# Designing an Antibody Against CyaY, Mutant by Mutant

Our target is the iron donor protein CyaY from an Alphaproteobacteria bacterium.

Target sequence: MEDQAFEAIAANLLEAWAELIEDTVDVDVDCDGSVLSVELDDGRIFILNRHRPLKQLWLSSPISGASHYAWDEATQSWLGTREQGRLDTLFSDDLSTAIGEKITLTQPA

Starting antibody Fv, heavy chain and light chain, each numbered sequentially from its first residue: VH: EVQLVESGGGLVQPGGSLRLSCAASGFTSGYPERSWVRQAPGKGLEWVASINTVSGYTDYADSVKGRFTISADTSKNTAYLQMNSLRAEDTAVYYCARGGEYPYDLGLWGQGTLVTVSS VL: DIQMTQSPSSLSASVGDRVTITCRASQDLDEFLAWYQQKPGKAPKLLIYSASKLQSGVPSRFSGSGSGTDFTLTISSLQPEDFATYYCQQMFGPPLTFGQGTKVEIK

Here is the predicted structure of the unmutated complex.
């Protein structure tokens, strides 16, 4: 994947998910195109950031900890580099657990 | 309000074994990474091993692979470092640390436990 | 392994001085670098993460800057409690590696 293509796909995902989360639940969301931050009322924080040198997205979850995702062309999805499965699934599950409501993060079209 | 307390350090002969513990006190929900970092007398910091206590994923420094095993018991909020085939160069203060908001930052540290490997 | 080289190895300074410490990585880290303070007989304490973000409870006289391979920790006005050894650490990934440390001593 080219650096520019990675940057565009990553920024688009972070911004789309920031908007979706902010519209769906009452939590503190911040996004600057490279880092998505979701702060819960109890002070726990989710961080999803791009890791530009490896062309990965890195999730820091207060539920499941750190996980790393690379773009997989065959499945058109962000797959865990350590057998964690899909980013959208894990982040959705962890966020739903932390907030106590079902939240489903879908990749932007 | 979270504290990490290491224990299990002491004097051991080369080739011996020792098990270190890192107990978390206080409320500990979230941030499930634990790391061991050591510091030889008068020297700098050296990362030793890490575990994600939810996934079970582990990483080790090359200097300890095959000799040390990191593990955790989440019901006791405790991580462990089993150290086998100890060598004089393993002599150090061993710190336990918890990950922070970003992957691989070490946001909270214990006070350390001294391991001395000597004849 | 990513090698981290700090400069200087030690320095002497007076209360009120501006102090800078540099850290150079053997490869591009983007912003994935942390700074720690360690006083004798104590565990390290996180000061700065992600190159420039100040850890909660750390005084604002501490700041970090840089990206890629070159990073700087700055203490804008040195205080008596700041005499310590400072370490950089790459947050890029395992094996995690630290700089050799910079000892800041009273002049």

Every structure and every binding outcome in this talk is computed, not measured.

## 1. Heavy Tyr57 and heavy Pro103

The first mutant has isoleucine in place of Tyr57 and phenylalanine in place of Pro103, both on the heavy chain. It outperforms the starting design in silico, so both changes carry forward. Ile57, in the second heavy loop, still rests against the target's Arg82, as the tyrosine did. In the third loop, Pro103 touches the target's Trp58, Ser60 and Ala66, while Phe103 reaches Ile47, Asn49, Trp58, Leu59 and Ser60. The larger aromatic ring probably covers more of this strand surface, though the two changes are not separated.

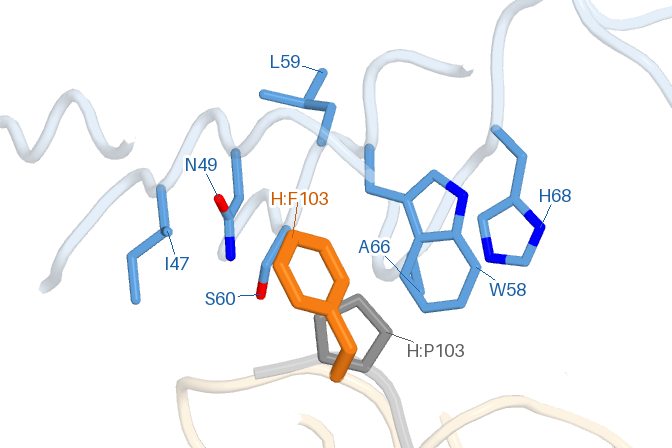
Heavy-chain phenylalanine in place of Pro103, with the old side chain gray, the new one orange and the target's residues, including Ile47, Trp58 and Ser60, blue. Throughout, dashed lines are the polar contacts of just the one model drawn; a bond that most other predictions lack is treated as absent in the text.

## 2. Heavy Ile57 and light Phe92

Next come arginine in place of heavy Ile57 and leucine in place of light Phe92. Predicted affinity decreases sharply, and the working design stays put. In that design, Ile57 lies against the target's Arg82, and Phe92, in the third light loop, covers His51 and Leu54. The model gives no trustworthy placement for the mutant, so its new contacts are unknown. One likely problem is charge: Arg57 would bring a second positive group towards Arg82.

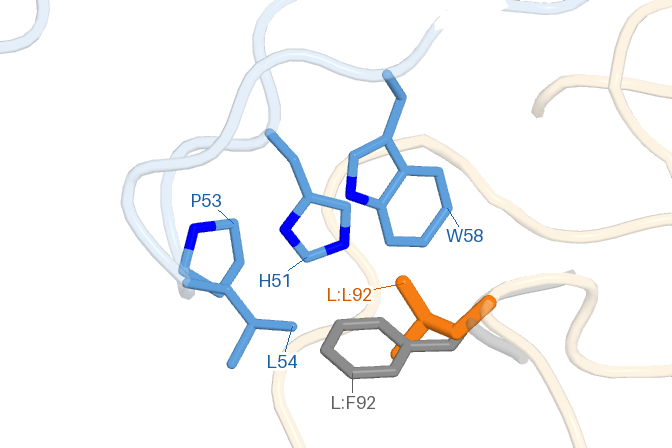
Light-chain leucine in place of Phe92, laid onto the earlier design's pose, near the target's His51, Pro53, Leu54 and Trp58.

## 3. Light Asp28 and light Phe32

Now two changes in the first light loop: glycine in place of Asp28 and threonine in place of Phe32. This mutant is predicted to bind more weakly than the working design, which we keep. Before the change, Asp28 sits against the target's Pro53, and Phe32 against His51 and Trp58. Afterwards, Gly28 and Thr32 only graze those same residues. Both replacements are smaller, and threonine has no ring to lay against His51 and Trp58, which may explain the loss.

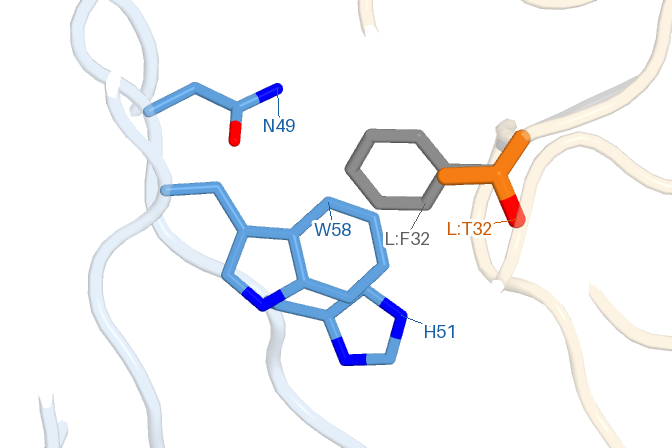
Light-chain threonine in place of Phe32, near the target's Asn49, His51 and Trp58.

## 4. Heavy Gly107 and light Met91

Here we put aspartate in place of heavy Gly107 and leucine in place of light Met91. The pair is predicted to be very harmful, and neither change is kept. Yet there is little contact to lose: Gly107 has no steady one with the target, and Met91 is only marginally near Trp58. With no reliable pose for the mutant, the contacts do not explain the size of the drop. Gly107 may matter for the shape of its loop, but that is only a guess.

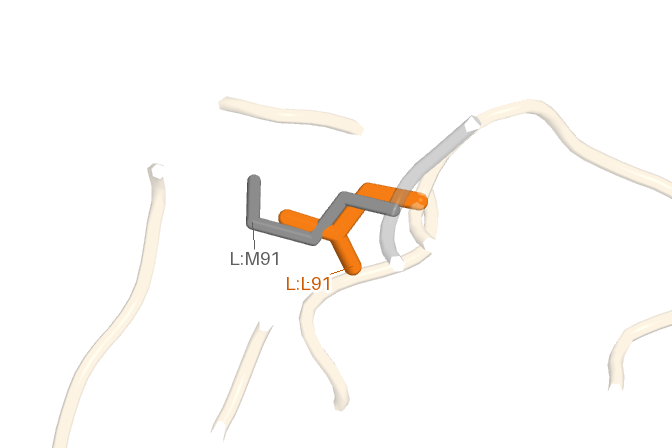
Light-chain leucine in place of Met91, with no target residue close enough to be drawn.

## 5. Heavy Arg34 and heavy Glu101

Methionine in place of Arg34 and proline in place of Glu101, both heavy, make up this mutant. In silico it performs about as well as the working design, which we retain. Residue 34 has no steady target contact before or after. Residue 101 keeps its backbone hydrogen bond to the target's Ser60. Around them, contacts trade places: Phe103 gains Ala66 but loses Ile47 and Asn49, Tyr104 loses His68, and light Asp28 gains a salt bridge with Arg52. These gains and losses may roughly cancel.

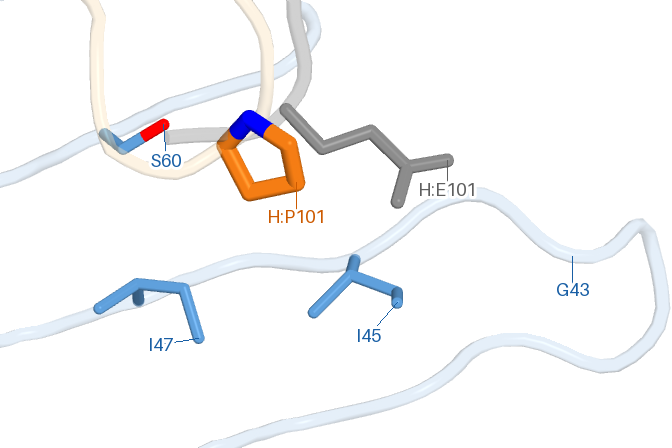
Heavy-chain proline in place of Glu101, near the target's Gly43, Ile45, Ile47 and Ser60.

## 6. Heavy Tyr104 and light Phe32

This mutant carries serine in place of heavy Tyr104 and tryptophan in place of light Phe32. It underperforms in silico, and the working design stands. Tyr104 lies against the target's Ala66 and His68; Ser104 finds no steady contact. Phe32 leaves His51 and Trp58, and the new tryptophan only skirts Val35, Ile47 and Asn49. The small serine cannot fill a tyrosine's space, and the bulkier tryptophan may not fit where phenylalanine did. We cannot say which change costs more.

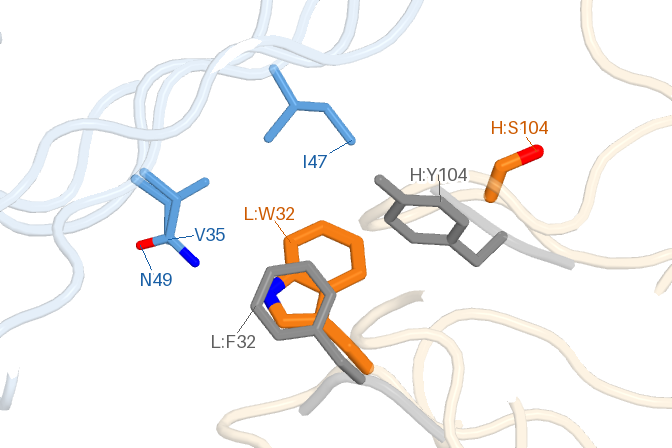
Light-chain tryptophan in place of Phe32 and heavy-chain serine in place of Tyr104, with the old binder laid onto the new pose, near the target's Val35, Ile47 and Asn49.

## 7. Heavy Tyr31, heavy Asp59 and light Phe32

Three changes at once: asparagine in place of heavy Tyr31, glycine in place of heavy Asp59, and glutamate in place of light Phe32. Together they are predicted to weaken binding greatly, so none is adopted. The working design has a backbone-to-backbone hydrogen bond from Tyr31 to the target's Pro62, a salt bridge from Asp59 to Arg82, and Phe32 against His51 and Trp58. No dependable pose shows what replaces them. Glycine certainly cannot form that salt bridge, but the blame may be shared.

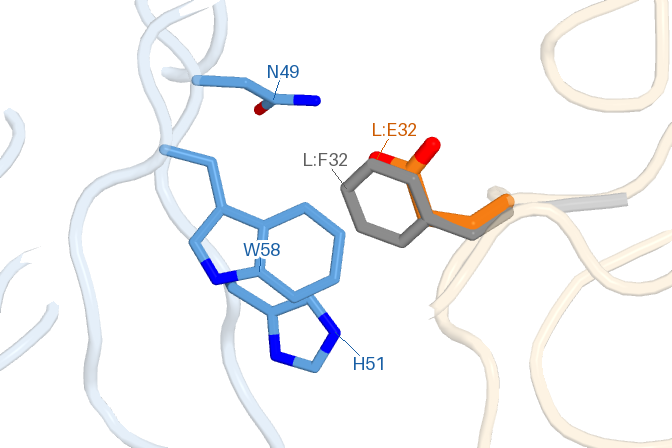
Light-chain glutamate in place of Phe32, laid onto the earlier design's pose, near the target's Asn49, His51 and Trp58.

## 8. Heavy Glu33 and light Asp30

We turn to glutamine in place of heavy Glu33 and tyrosine in place of light Asp30. The predicted affinity falls a long way, and we return to the working design. Glu33's side chain bonds to the backbone of the target's Ala66; Gln33 merely brushes that residue. Asp30 has a salt bridge with Arg50, whereas Tyr30 makes a hydrogen bond to Asp3 and touches Arg52 and Pro53. The whole pose shifts, and Asn52 and Glu101 lose their bonds to Ser64 and Ser60. Removing two negative charges from a binder facing several arginines is a plausible cause.

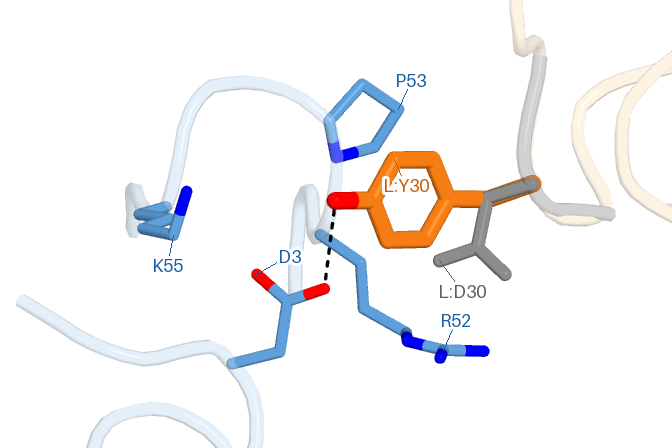
Light-chain tyrosine in place of Asp30, with the old binder laid onto the new pose, near the target's Asp3, Arg52, Pro53 and Lys55.

## 9. Light Met91 and light Phe92

Both changes now fall in the third light loop: tyrosine in place of Met91 and asparagine in place of Phe92. The mutant is predicted to be harmless, neither better nor worse, and the working design remains. Residue 91 is still only marginally near the target's Trp58. Phe92 gives up its contacts with His51 and Leu54, but Asn92 forms a hydrogen bond to His51. That polar contact may compensate for the lost ring, so an aromatic at 92 does not look essential.

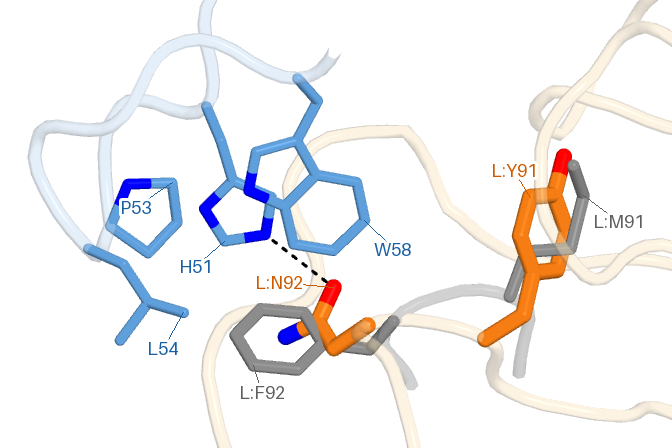
Light-chain asparagine in place of Phe92 and tyrosine in place of Met91, near the target's His51, Pro53, Leu54 and Trp58.

## 10. Heavy Asp59 and light Asp28

The next mutant has lysine in place of heavy Asp59 and glutamine in place of light Asp28. It is predicted to bind far more weakly, and the working design is unchanged. Asp59 holds the target's Arg82 through a salt bridge; Asp28 touches Pro53. Again the mutant's own pose cannot be trusted. Still, lysine reverses the charge at 59, and positive facing positive would be expected to repel.

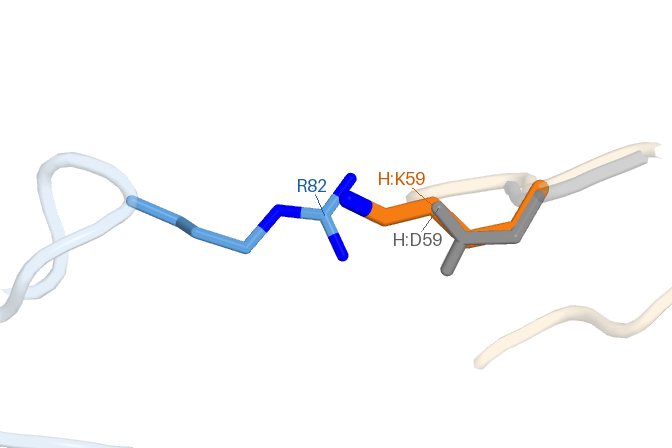
Heavy-chain lysine in place of Asp59, laid onto the earlier design's pose, near the target's Arg82.

## 11. Heavy Glu33, heavy Tyr102 and light Pro94

Consider aspartate in place of heavy Glu33, tryptophan in place of heavy Tyr102, and isoleucine in place of light Pro94. This mutant is predicted to bind more tightly, and all three changes join the working design. Asp33 keeps the side-chain bond to the backbone of the target's Ala66, though it loses contact with Gly65. Tyr102 touches Ile47 and bonds to Asn49; Trp102 lies across Val35, Ile47 and Asn49. Its larger aromatic surface may help on this strand face. Ile94 has no steady target contact, so its part is unexplained.

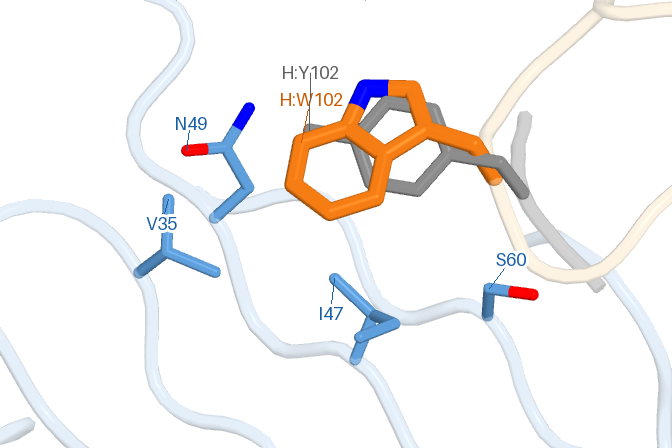
Heavy-chain tryptophan in place of Tyr102, near the target's Val35, Ile47, Asn49 and Ser60.

## 12. Heavy Asn52, heavy Phe103 and heavy Tyr104

On the heavy chain we try lysine in place of Asn52, lysine in place of Phe103, and glycine in place of Tyr104. The combination is predicted to be severely harmful and is dropped. Asn52's side-chain bond to the backbone of the target's Ser64 disappears, and Lys52 brings its positive charge close to Arg82. Phe103's broad contact shrinks to Trp58 alone, and Gly104 has no steady contact. Swapping aromatic surface for charge, or for nothing, probably hurts here, but the shares are unknown.

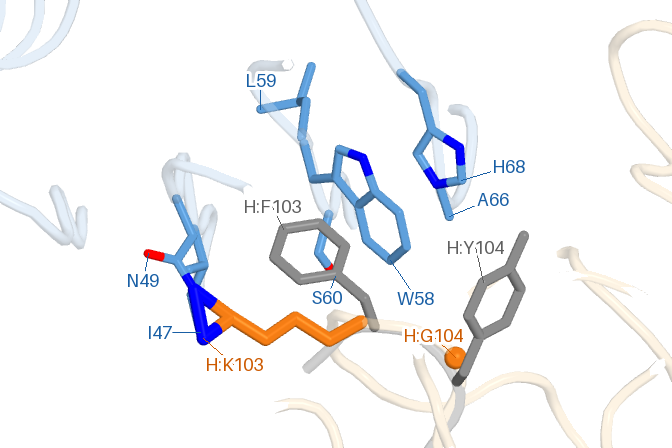
Heavy-chain lysine in place of Phe103 and glycine in place of Tyr104, near target residues including Ile47, Trp58, Ser60 and His68.

## 13. Heavy Glu101, heavy Leu106 and light Met91

This time it is phenylalanine in place of heavy Glu101, phenylalanine in place of heavy Leu106, and leucine in place of light Met91. Predicted affinity holds level, and the working design is kept. Glu101 gives up its contact with the target's Ile45 and its backbone bond to Ser60; Phe101 rests on Trp58 and His68 instead, perhaps a fair exchange. Residue 106 has no steady contact either way, and residue 91 stays marginal. Since Leu91 is tolerated here, the earlier drop with Asp107 more likely came from the aspartate.

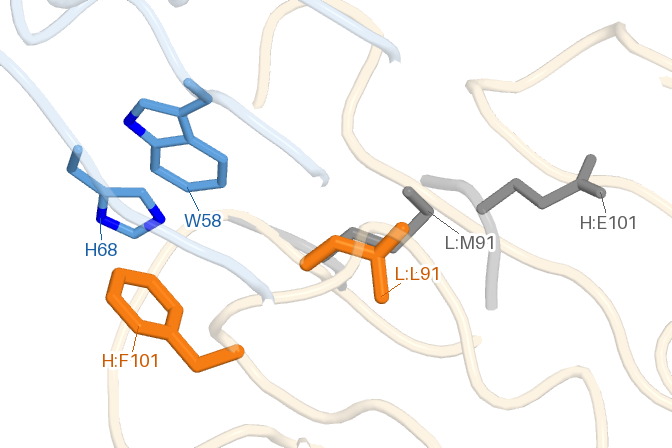
Heavy-chain phenylalanine in place of Glu101 and light-chain leucine in place of Met91, with the old binder laid onto the new pose, near the target's Trp58 and His68.

## 14. Heavy Asp33, heavy Ile57 and light Asp30

Now serine replaces heavy Asp33, asparagine replaces heavy Ile57, and serine replaces light Asp30. The mutant underperforms by a wide margin in silico, leaving the working design in place. There, Asp33 bonds to the backbone of the target's Ala66, Ile57 covers Arg82 and Gln84, and Asp30 forms a salt bridge with Arg52 beside Pro53. The mutant has no reliable pose. Serine carries no charge, so the salt bridge at 30 must go, which may be part of the loss.

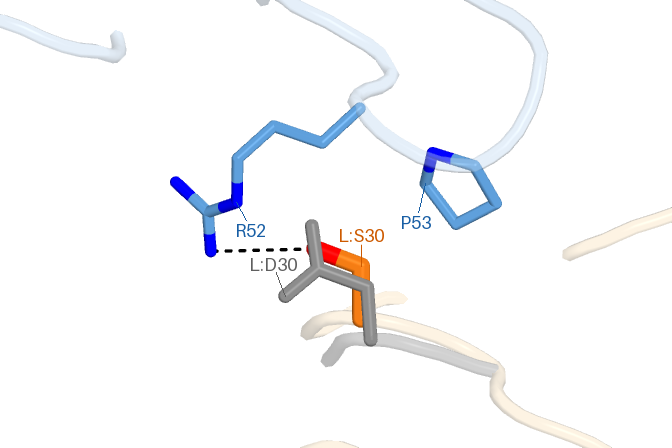
Light-chain serine in place of Asp30, near the target's Arg52 and Pro53.

## 15. Heavy Val54 and heavy Tyr104

Our mutant here has isoleucine in place of Val54 and glycine in place of Tyr104, both heavy. It is predicted to weaken binding, and the working design holds. Val54 sits against the target's Ser64, while Ile54 only skims Ile63. Tyr104 covers Trp58 and His68; Gly104 has no side chain to do so, which probably contributes.

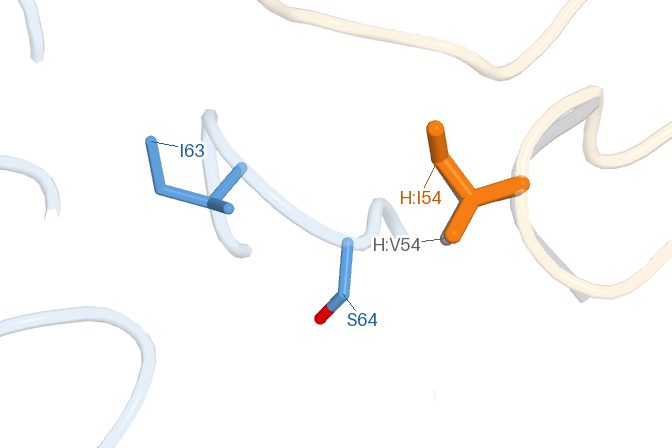
Heavy-chain isoleucine in place of Val54, near the target's Ile63 and Ser64.

## The design we end with

The overall best is the working design from mutant 11: Asp33, Ile57, Trp102 and Phe103 on the heavy chain, and Ile94 on the light. It is predicted to bind far more tightly than the start, through an interface modelled with moderate confidence.

Final design, heavy chain and light chain: VH: EVQLVESGGGLVQPGGSLRLSCAASGFTSGYPDRSWVRQAPGKGLEWVASINTVSGITDYADSVKGRFTISADTSKNTAYLQMNSLRAEDTAVYYCARGGEWFYDLGLWGQGTLVTVSS VL: DIQMTQSPSSLSASVGDRVTITCRASQDLDEFLAWYQQKPGKAPKLLIYSASKLQSGVPSRFSGSGSGTDFTLTISSLQPEDFATYYCQQMFGIPLTFGQGTKVEIK

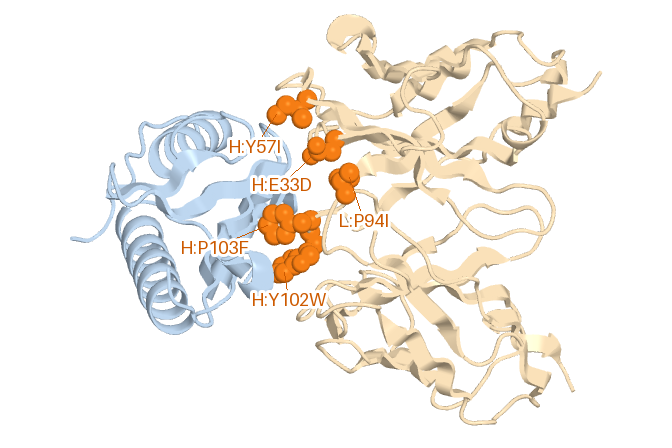
The whole final complex, with the target pale blue, the binder pale orange, and the side chains that differ from the start shown as orange spheres.

## What this target wants from a binder

The predictions favor large aromatics in the third heavy loop. Trp102 and Phe103 cover the strand surface around Ile47, Asn49 and Trp58, and Tyr104 adds Trp58 and His68. Serine or glycine at 104, and lysine at 103, appear only in mutants that lose.

Around Arg82, they favor a negative Asp59 with a hydrophobic Ile57 beside it. Positive charge here looks risky, and Gly59 and Asn57 also come with large losses.

On the loop from Ser61 to Ala66, a short acid at heavy 33 and Asn52 both bond to the target's backbone. Val54 fits beside them; isoleucine there is doubtful.

On the light chain, Phe32 is the favored choice against His51 and Trp58, since threonine, tryptophan and glutamate all sit in weaker mutants. Asp30 suits the nearby arginines.

Other positions look forgiving: heavy 101 accepts proline or phenylalanine, and light 91 accepts tyrosine or leucine. Light 92 accepts asparagine, though leucine there came with a large loss.

Every mutant combined changes, so these are leanings to test one at a time, not settled rules.